Client: My target is a bacterial DsrE family protein: MKKVAIFVHAGENELGRAVHGLLYAQEIHEAGGEVKLIFDGQGTLWIPRFEDPSHPMNPLYKKVKDLGVIEACEYCAGAFGAKEDIQKASIASVNEYEGHASIAKLISEDYQIITL

My starting nanobody is: EVQLLESGGGEVQPGGSLRLSCAASGSTFGNYLLSWYRQAPGKQREWVSTILTPRRIYYAESVKGRFTISRDNAKNTLYLQMSSLRAEDTAVYYCARYDLYGSSGGGEISYWGQGTLVTVKP

Computed backbone of the complex, before any changes:
């Protein structure tokens, strides 16, 4: 099955892109694929938004979180003030290239890349 | 301009049923994320149900099995069918629309109705 890394950069006014990140990750996982869902840039703010139990997509987010596939860029989380929230949510932070996720490493490991 | 108007609230005995409606004007419901919320006296507003697509419907645990969310795109209306009502369901019920692809304002965009009161008598 395929290996896919999904990067979510979408800003706060792009809920549909963030929701599609969740949907793609769930579909790929259900199809037996290996998937990473990485919140990056200002997209790191989606983690505290989705963690709110009153968010209308909290239920979908929790299902995808329970799959263990969600990660966040450590540097960007710090820059956008989401670092503490991500740690409290027990979401893995990635920092493999100067505090960021490493695209080159993912490509070398045969991941297909989707950006949202 | 989008406006949401809830209706169908009222007084009902325990175990009774009500159907709430939320009519939209100013635009169609299309591919919007639609939700119901409620707020009991002295409590914070709480999420009740969300419909993303006909096959992706979510309920709060406290209402699962008793409430059914649905939409009728031809009538541009969101529904909440409530059954087996209990005293703890007494609240003002709000519909909400979230734009999946926002445009202005710089934030996550949502529209709220004015609310409709549901009272479940002792």
């Amino acid at each position: 099955m395929k290996k896919v890394a999904i990067f979510v950069h979408a800003g706060e006014n792009e809920l549909g892109r963030a929701v599609h990140g969740l949907l793609y990750a769930q579909e790929i996982h259900e199809a037996g694929g290996e998937v990473k869902l990485i919140f990056d840039g200002q997209g790191t703010l989606w983690i505290p938004r989705f963690e709110d139990p009153s968010h209308p997509m909290n239920p979908l987010y929790k299902k995808v979180k329970d799959l263990g596939v969600i990660e966040a860029c450590e540097y960007c989380a710090g820059a956008f003030g989401a670092k503490e929230d991500i740690q409290k949510a027990s979401i893995a932070s990635v920092n493999e290239y100067e505090g960021h996720a490493s695209i080159a490493k993912l490509i070398s490991e045969d991941y297909q890349i989707i950006t949202l | 301009e989008v406006q949401l108007l809830e209706s169908g609230g009222g007084e009902v005995q325990p175990g009774g049923s009500l159907r709430l409606s939320c009519a939209a004007s100013g635009s169609t419901f299309g591919n919007y994320l639609l939700s119901w919320y409620r707020q009991a006296p002295g409590k914070q507003r709480e999420w009740v149900s969300t419909i993303l697509t006909p096959r992706r419907i979510y309920y709060a645990e406290s209402v699962k099995g008793r409430f059914t969310i649905s939409r009728d795109n031809a009538k541009n209306t969101l529904y909440l069918q409530m059954s087996s009502l209990r005293a703890e369901d007494t609240a003002v019920y709000y519909c909400a629309r979230y734009d999946l692809y926002g445009s202005s304002g710089g934030g996550e965009i949502s529209y709220w109705g004015q609310g409709t009161l549901v009272t479940v008598k002792p």

How does it sit on the target?

Consultant: All structures and binding effects here are computed predictions; none is measured. Numbering runs sequentially along each chain, not by an antibody scheme.

The nanobody's Leu33, Tyr37, Trp47, Thr50, Leu52, Tyr58 and Tyr98 gather around the target's stretch from Ser54 to Leu60, where a loop enters a helix. Binder residues 100 to 102, in CDR3, meet a second patch around target Asn13, Leu15 and Gly16. Each variant is compared with the parent, the best design so far.

Client: Tyr98 in CDR3 rests against target Pro56. How does tyrosine 98 to leucine alter recognition of the target?

Consultant: Predicted recognition worsens. Leucine keeps the contact and also reaches target Leu15, but an aromatic face probably suits the proline ring better.

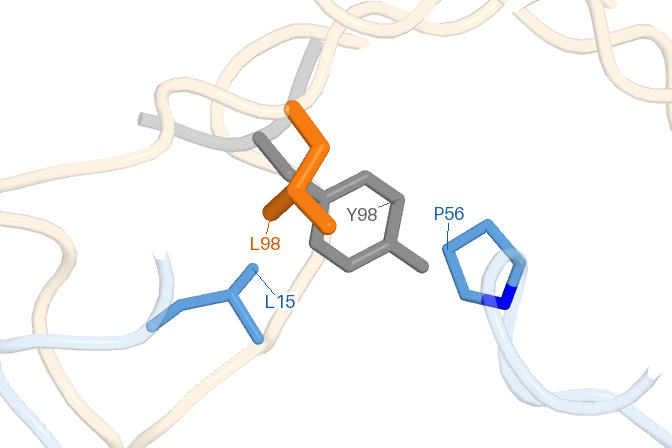
Tyrosine 98 to leucine, with the old side chain gray, the new one orange, and target Leu15 and Pro56 blue. Here and below, any dashes link polar atoms that lie close in one sampled model; the discussion ignores those that don't recur across predictions.

Client: Arg56 in CDR2 lies against target Leu23 and hydrogen-bonds to Gln26. Tighter or looser binding after arginine 56 to asparagine?

Consultant: Tighter, by prediction, and this becomes the parent. Asparagine only grazes those residues, so the contacts don't explain the gain. Perhaps the long, charged arginine costs more to hold in place than it returns.

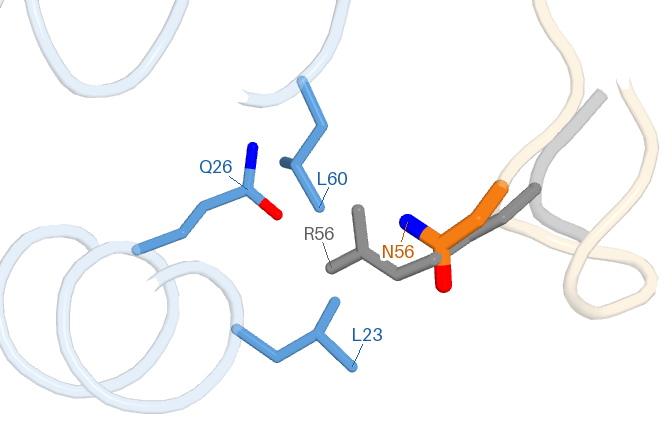
Arginine 56 to asparagine, with target Leu23, Gln26 and Leu60.

Client: Tyr58 in CDR2 covers target Met57, Pro59 and Leu60. Tell me whether the tyrosine 58 to lysine variant gains or loses affinity.

Consultant: It loses a great deal of predicted affinity. No reliable bound arrangement emerges, likely because a flexible, charged side chain cannot replace a broad ring on this hydrophobic patch.

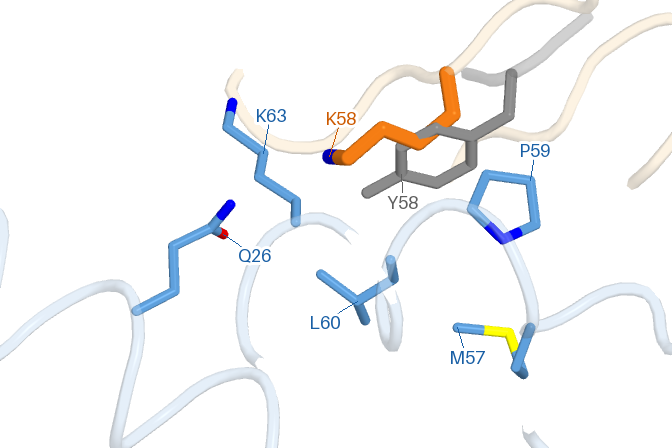
Tyrosine 58 to lysine, with target Gln26, Met57, Pro59, Leu60 and Lys63.

Client: The parent still has Tyr98 against target Pro56. How would you describe the impact of tyrosine 98 to tryptophan on binding?

Consultant: Positive, the predictions say, and the mutation is kept. Tryptophan meets the same proline, probably covering it more fully. Together with the leucine result, this suggests that a broad aromatic surface matters here.

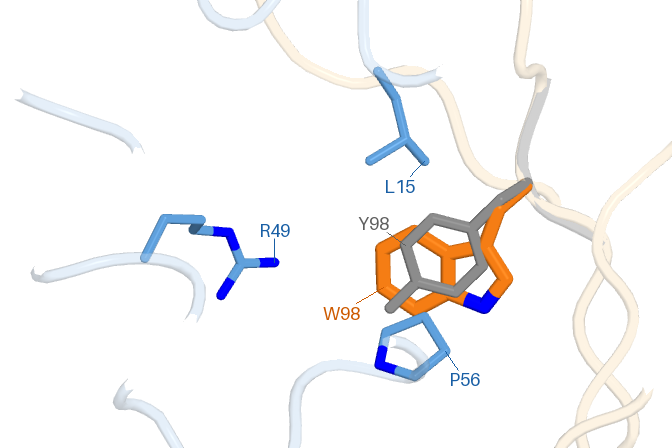
Tyrosine 98 to tryptophan, with target Leu15, Arg49 and Pro56.

Client: Asn31 in CDR1 has no lasting contact with the target. How does asparagine 31 to glycine alter recognition?

Consultant: Predicted recognition is essentially unchanged, so the parent stays. Glycine doesn't engage the target either. A backbone hydrogen bond appears between binder Gly106 and target Asn13, without evident benefit.

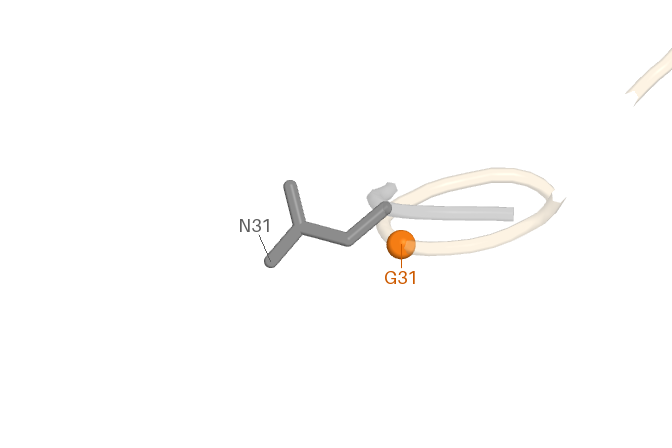
Asparagine 31 to glycine, with no target residue close enough to draw.

Client: Gly106 in CDR3 just brushes target Asn13. Tighter or looser after glycine 106 to tyrosine?

Consultant: Neither, really, as modelled, so glycine stays. Tyrosine also just brushes that residue, and binder Trp47 loses its contact with target Ser54. The added ring seems to find no surface to settle on.

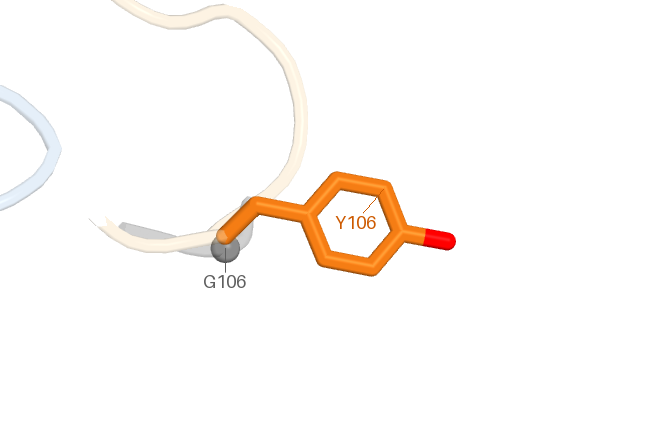
Glycine 106 to tyrosine, with no target residue close enough to draw.

Client: Leu33 in CDR1 sits against target Pro56 and Met57. Does the leucine 33 to arginine variant gain or lose affinity?

Consultant: It loses heavily in computed affinity, and the nanobody cannot be placed with confidence. Arginine probably forces both length and charge into a snug, nonpolar spot.

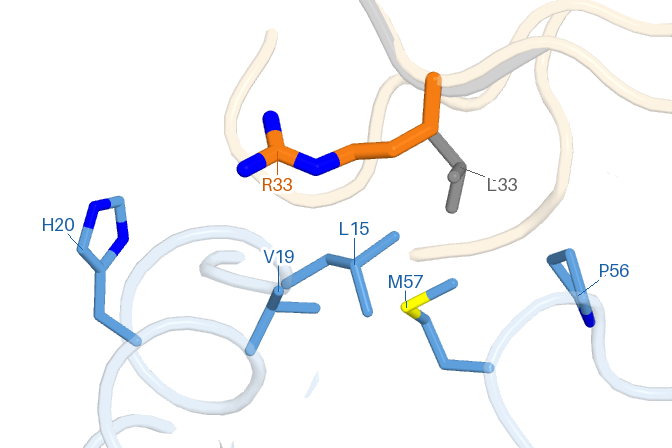
Leucine 33 to arginine, laid onto the parent's pose, with target Leu15, Val19, His20, Pro56 and Met57.

Client: In the current parent, Gly102 in CDR3 only skims target Asn13. What is the impact of glycine 102 to asparagine?

Consultant: Positive, by prediction, and it is carried forward. Asn102 lies against target Asn13, and their backbones form a hydrogen bond. Binder Gly106 gains a backbone bond to the same residue. Binder Tyr101 shifts from target Gly16 to Glu14, while binder Trp47 leaves target Ser54. Asparagine may steady CDR3 in a shape that matches the target loop.

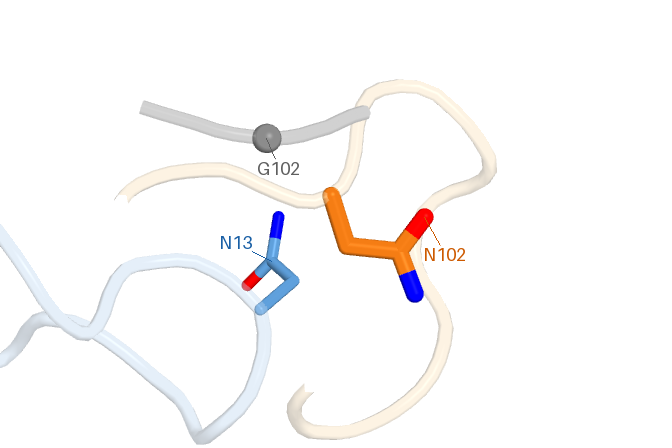
Glycine 102 to asparagine, with target Asn13.

Client: With Asn102 now touching and bonded to target Asn13, how does asparagine 102 to leucine alter recognition?

Consultant: Modelled recognition worsens. Leucine makes only glancing contact with target Asn13 and Glu14. The backbone bonds from binder positions 102 and 106 disappear, and Tyr101 slips back to target Gly16. Simply having a side chain is apparently not enough; the polar asparagine seems better at supporting this loop shape.

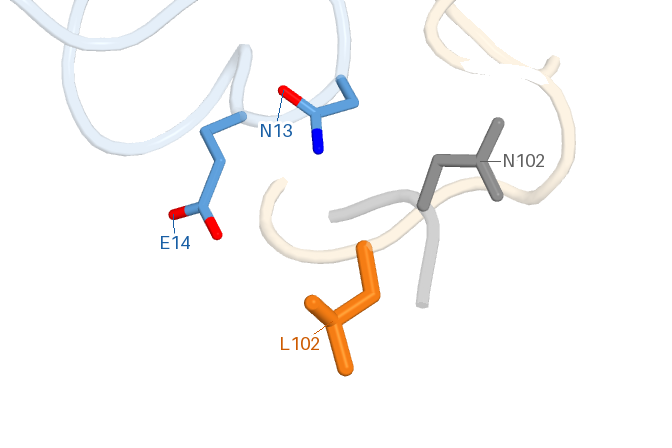
Asparagine 102 to leucine, with target Asn13 and Glu14.

Client: Thr50 in CDR2 touches target Pro56 and hydrogen-bonds to its backbone. Tighter or looser after threonine 50 to histidine?

Consultant: Far looser, by prediction, with no dependable model of the complex. The imidazole ring is probably too bulky, and poorly placed to reproduce threonine's hydrogen bond.

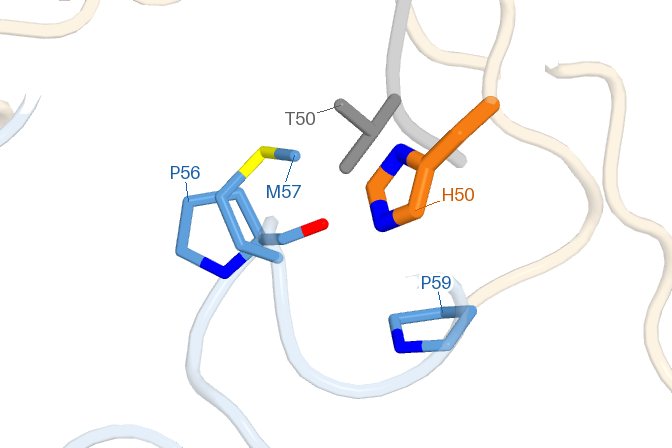
Threonine 50 to histidine, with target Pro56, Met57 and Pro59.

Client: Tyr101 in CDR3 leans on target Glu14. Tell me whether the tyrosine 101 to valine variant gains or loses affinity.

Consultant: Neither; expected affinity is about the same, and tyrosine stays. Valine hardly reaches target Asn13 and Glu14, and binder Leu100 loses its packing against target Leu15. Those contacts appear to contribute little.

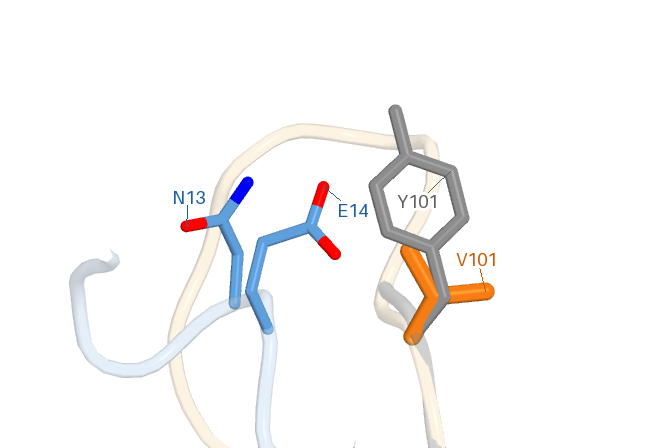
Tyrosine 101 to valine, with target Asn13 and Glu14.

Client: Glu108 in CDR3 now forms a salt bridge with target Arg49 and lies against it and Trp46. It also hydrogen-bonds to target His55 and, backbone to backbone, to target Glu12. How would you describe the impact of glutamate 108 to phenylalanine?

Consultant: Strongly negative in the predictions. The ring contacts target Leu15, His55 and Pro56, but glutamate's polar links vanish, as does the bond from binder Gly106 to target Asn13. Hydrophobic contact seems a poor substitute for that network.

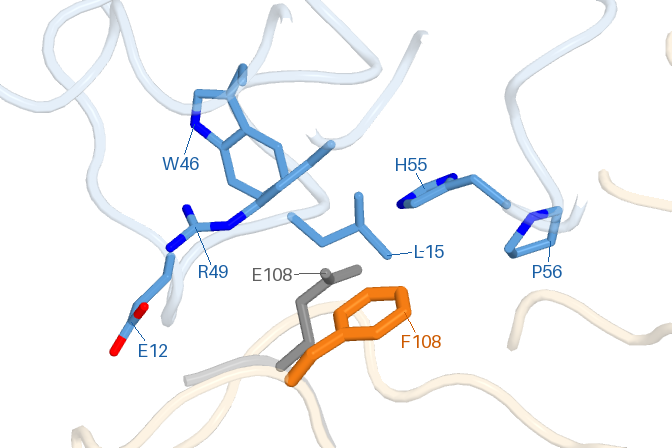
Glutamate 108 to phenylalanine, with target Glu12, Leu15, Trp46, Arg49, His55 and Pro56.

Client: Phe29 in CDR1 makes no consistent contact with the target. How does phenylalanine 29 to leucine alter recognition?

Consultant: Computed recognition is about the same, so the parent stands. Leucine also stays off the interface, which probably explains the tolerance. Binder Glu108 loses its backbone bond to target Glu12 at no apparent cost.

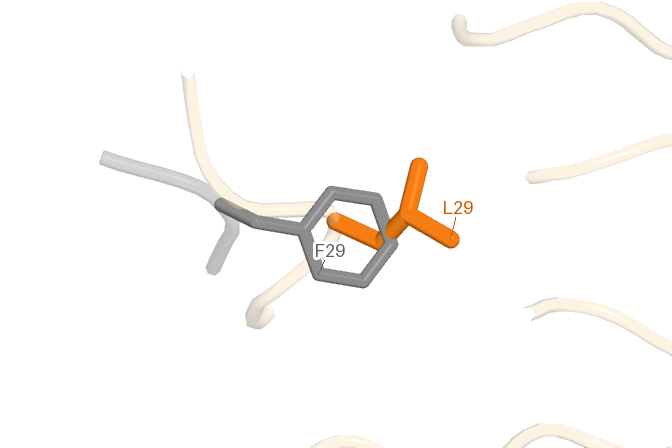
Phenylalanine 29 to leucine, with no target residue close enough to draw.

Client: Leu100 in CDR3 nestles against target Leu15 and Gly16, with backbone hydrogen bonds to both. Tighter or looser after leucine 100 to tyrosine?

Consultant: Neither, really, by prediction, and leucine stays. Tyrosine keeps those bonds but packs against target Gly16 alone, while binder Leu52 gains contact with target Leu23 and Met57. The backbone may matter more than the side chain here.

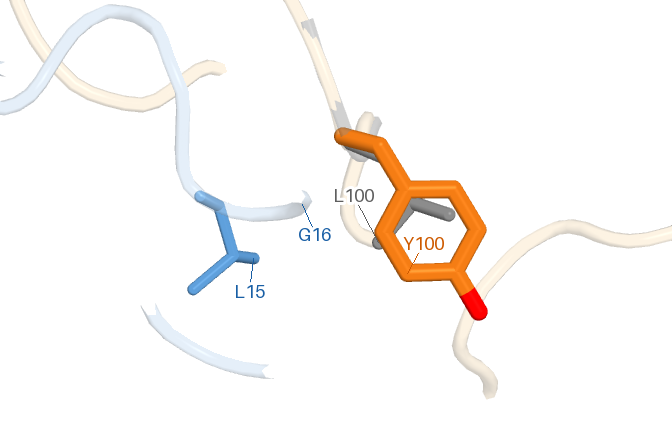
Leucine 100 to tyrosine, with target Leu15 and Gly16.

Client: The parent's Glu108 still engages target Glu12, Trp46, Arg49 and His55. Does the glutamate 108 to tyrosine variant gain or lose affinity?

Consultant: It loses predicted affinity. Tyrosine contacts target Glu12, Leu15 and Trp46 and keeps a hydrogen bond to target His55, which may explain why it suffers less than phenylalanine. Neither ring can supply the salt bridge to target Arg49.

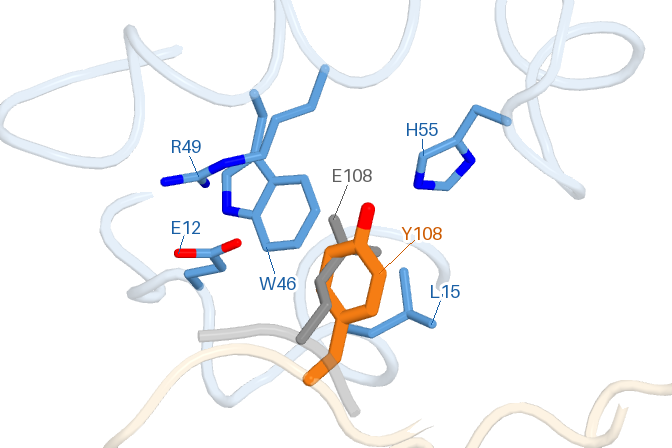
Glutamate 108 to tyrosine, with target Glu12, Leu15, Trp46, Arg49 and His55.

Client: Binder Thr50 still sits on target Pro56, bonded to its backbone. What is the impact of threonine 50 to tyrosine?

Consultant: Strongly negative, as modelled. Tyrosine spreads over target Pro56, Met57 and Pro59 but loses the hydrogen bond. Binder Tyr58 comes off target Met57, and binder Glu108 loses its backbone bond to target Glu12. As with histidine, a ring probably crowds a site suited to a small hydroxyl-bearing residue.

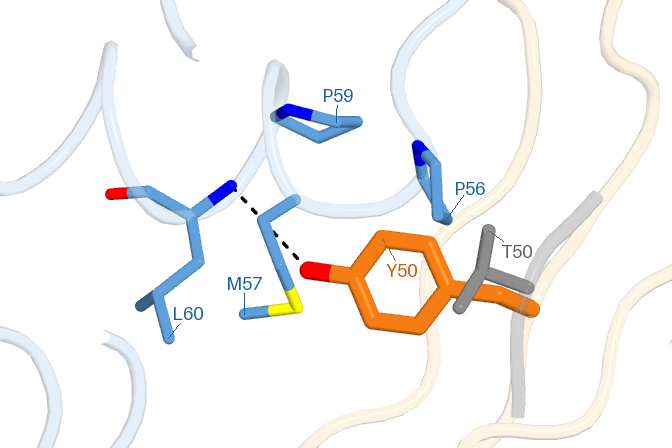
Threonine 50 to tyrosine, with target Pro56, Met57, Pro59 and Leu60.

Client: Which design comes out best overall?

Consultant: The one combining arginine 56 to asparagine, tyrosine 98 to tryptophan and glycine 102 to asparagine. It is predicted to bind far better than the starting design, with a confidently modelled interface.

Its sequence is: EVQLLESGGGEVQPGGSLRLSCAASGSTFGNYLLSWYRQAPGKQREWVSTILTPRNIYYAESVKGRFTISRDNAKNTLYLQMSSLRAEDTAVYYCARWDLYNSSGGGEISYWGQGTLVTVKP

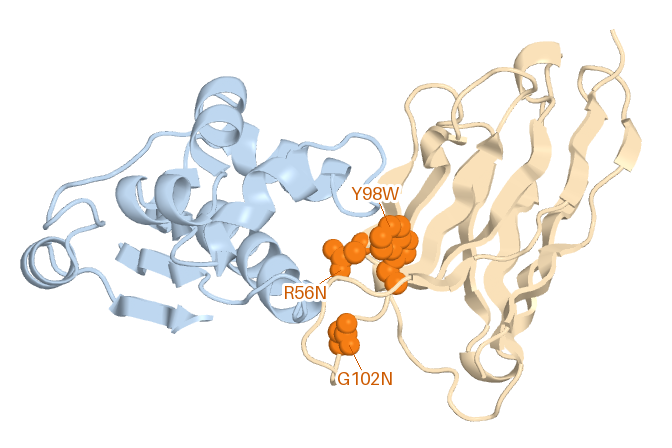
The whole final complex, with the target pale blue, the binder pale orange and the side chains that differ from the start as orange spheres.

Client: What does this target want from a binder?

Consultant: The predictions favor a close, largely nonpolar fit around target Pro56, Met57, Pro59 and Leu60. On the binder, that means leucine at 33, a small hydrogen-bonding threonine at 50, tyrosine at 58 and a broad aromatic ring at 98. They also favor glutamate at 108, paired with target Arg49 and His55, and a CDR3 backbone bonded to target Asn13, Leu15 and Gly16, apparently helped by asparagine at 102. At binder position 56, asparagine is preferred to arginine.

Binder positions 29, 31, 100, 101 and 106 tolerate the mutations tried, without benefit. The predictions argue against long, positively charged side chains at 33 or 58, rings at 50 or 108, and leucine at 98 or 102. Touching more of the target is not expected to make up for losing a well-matched interaction.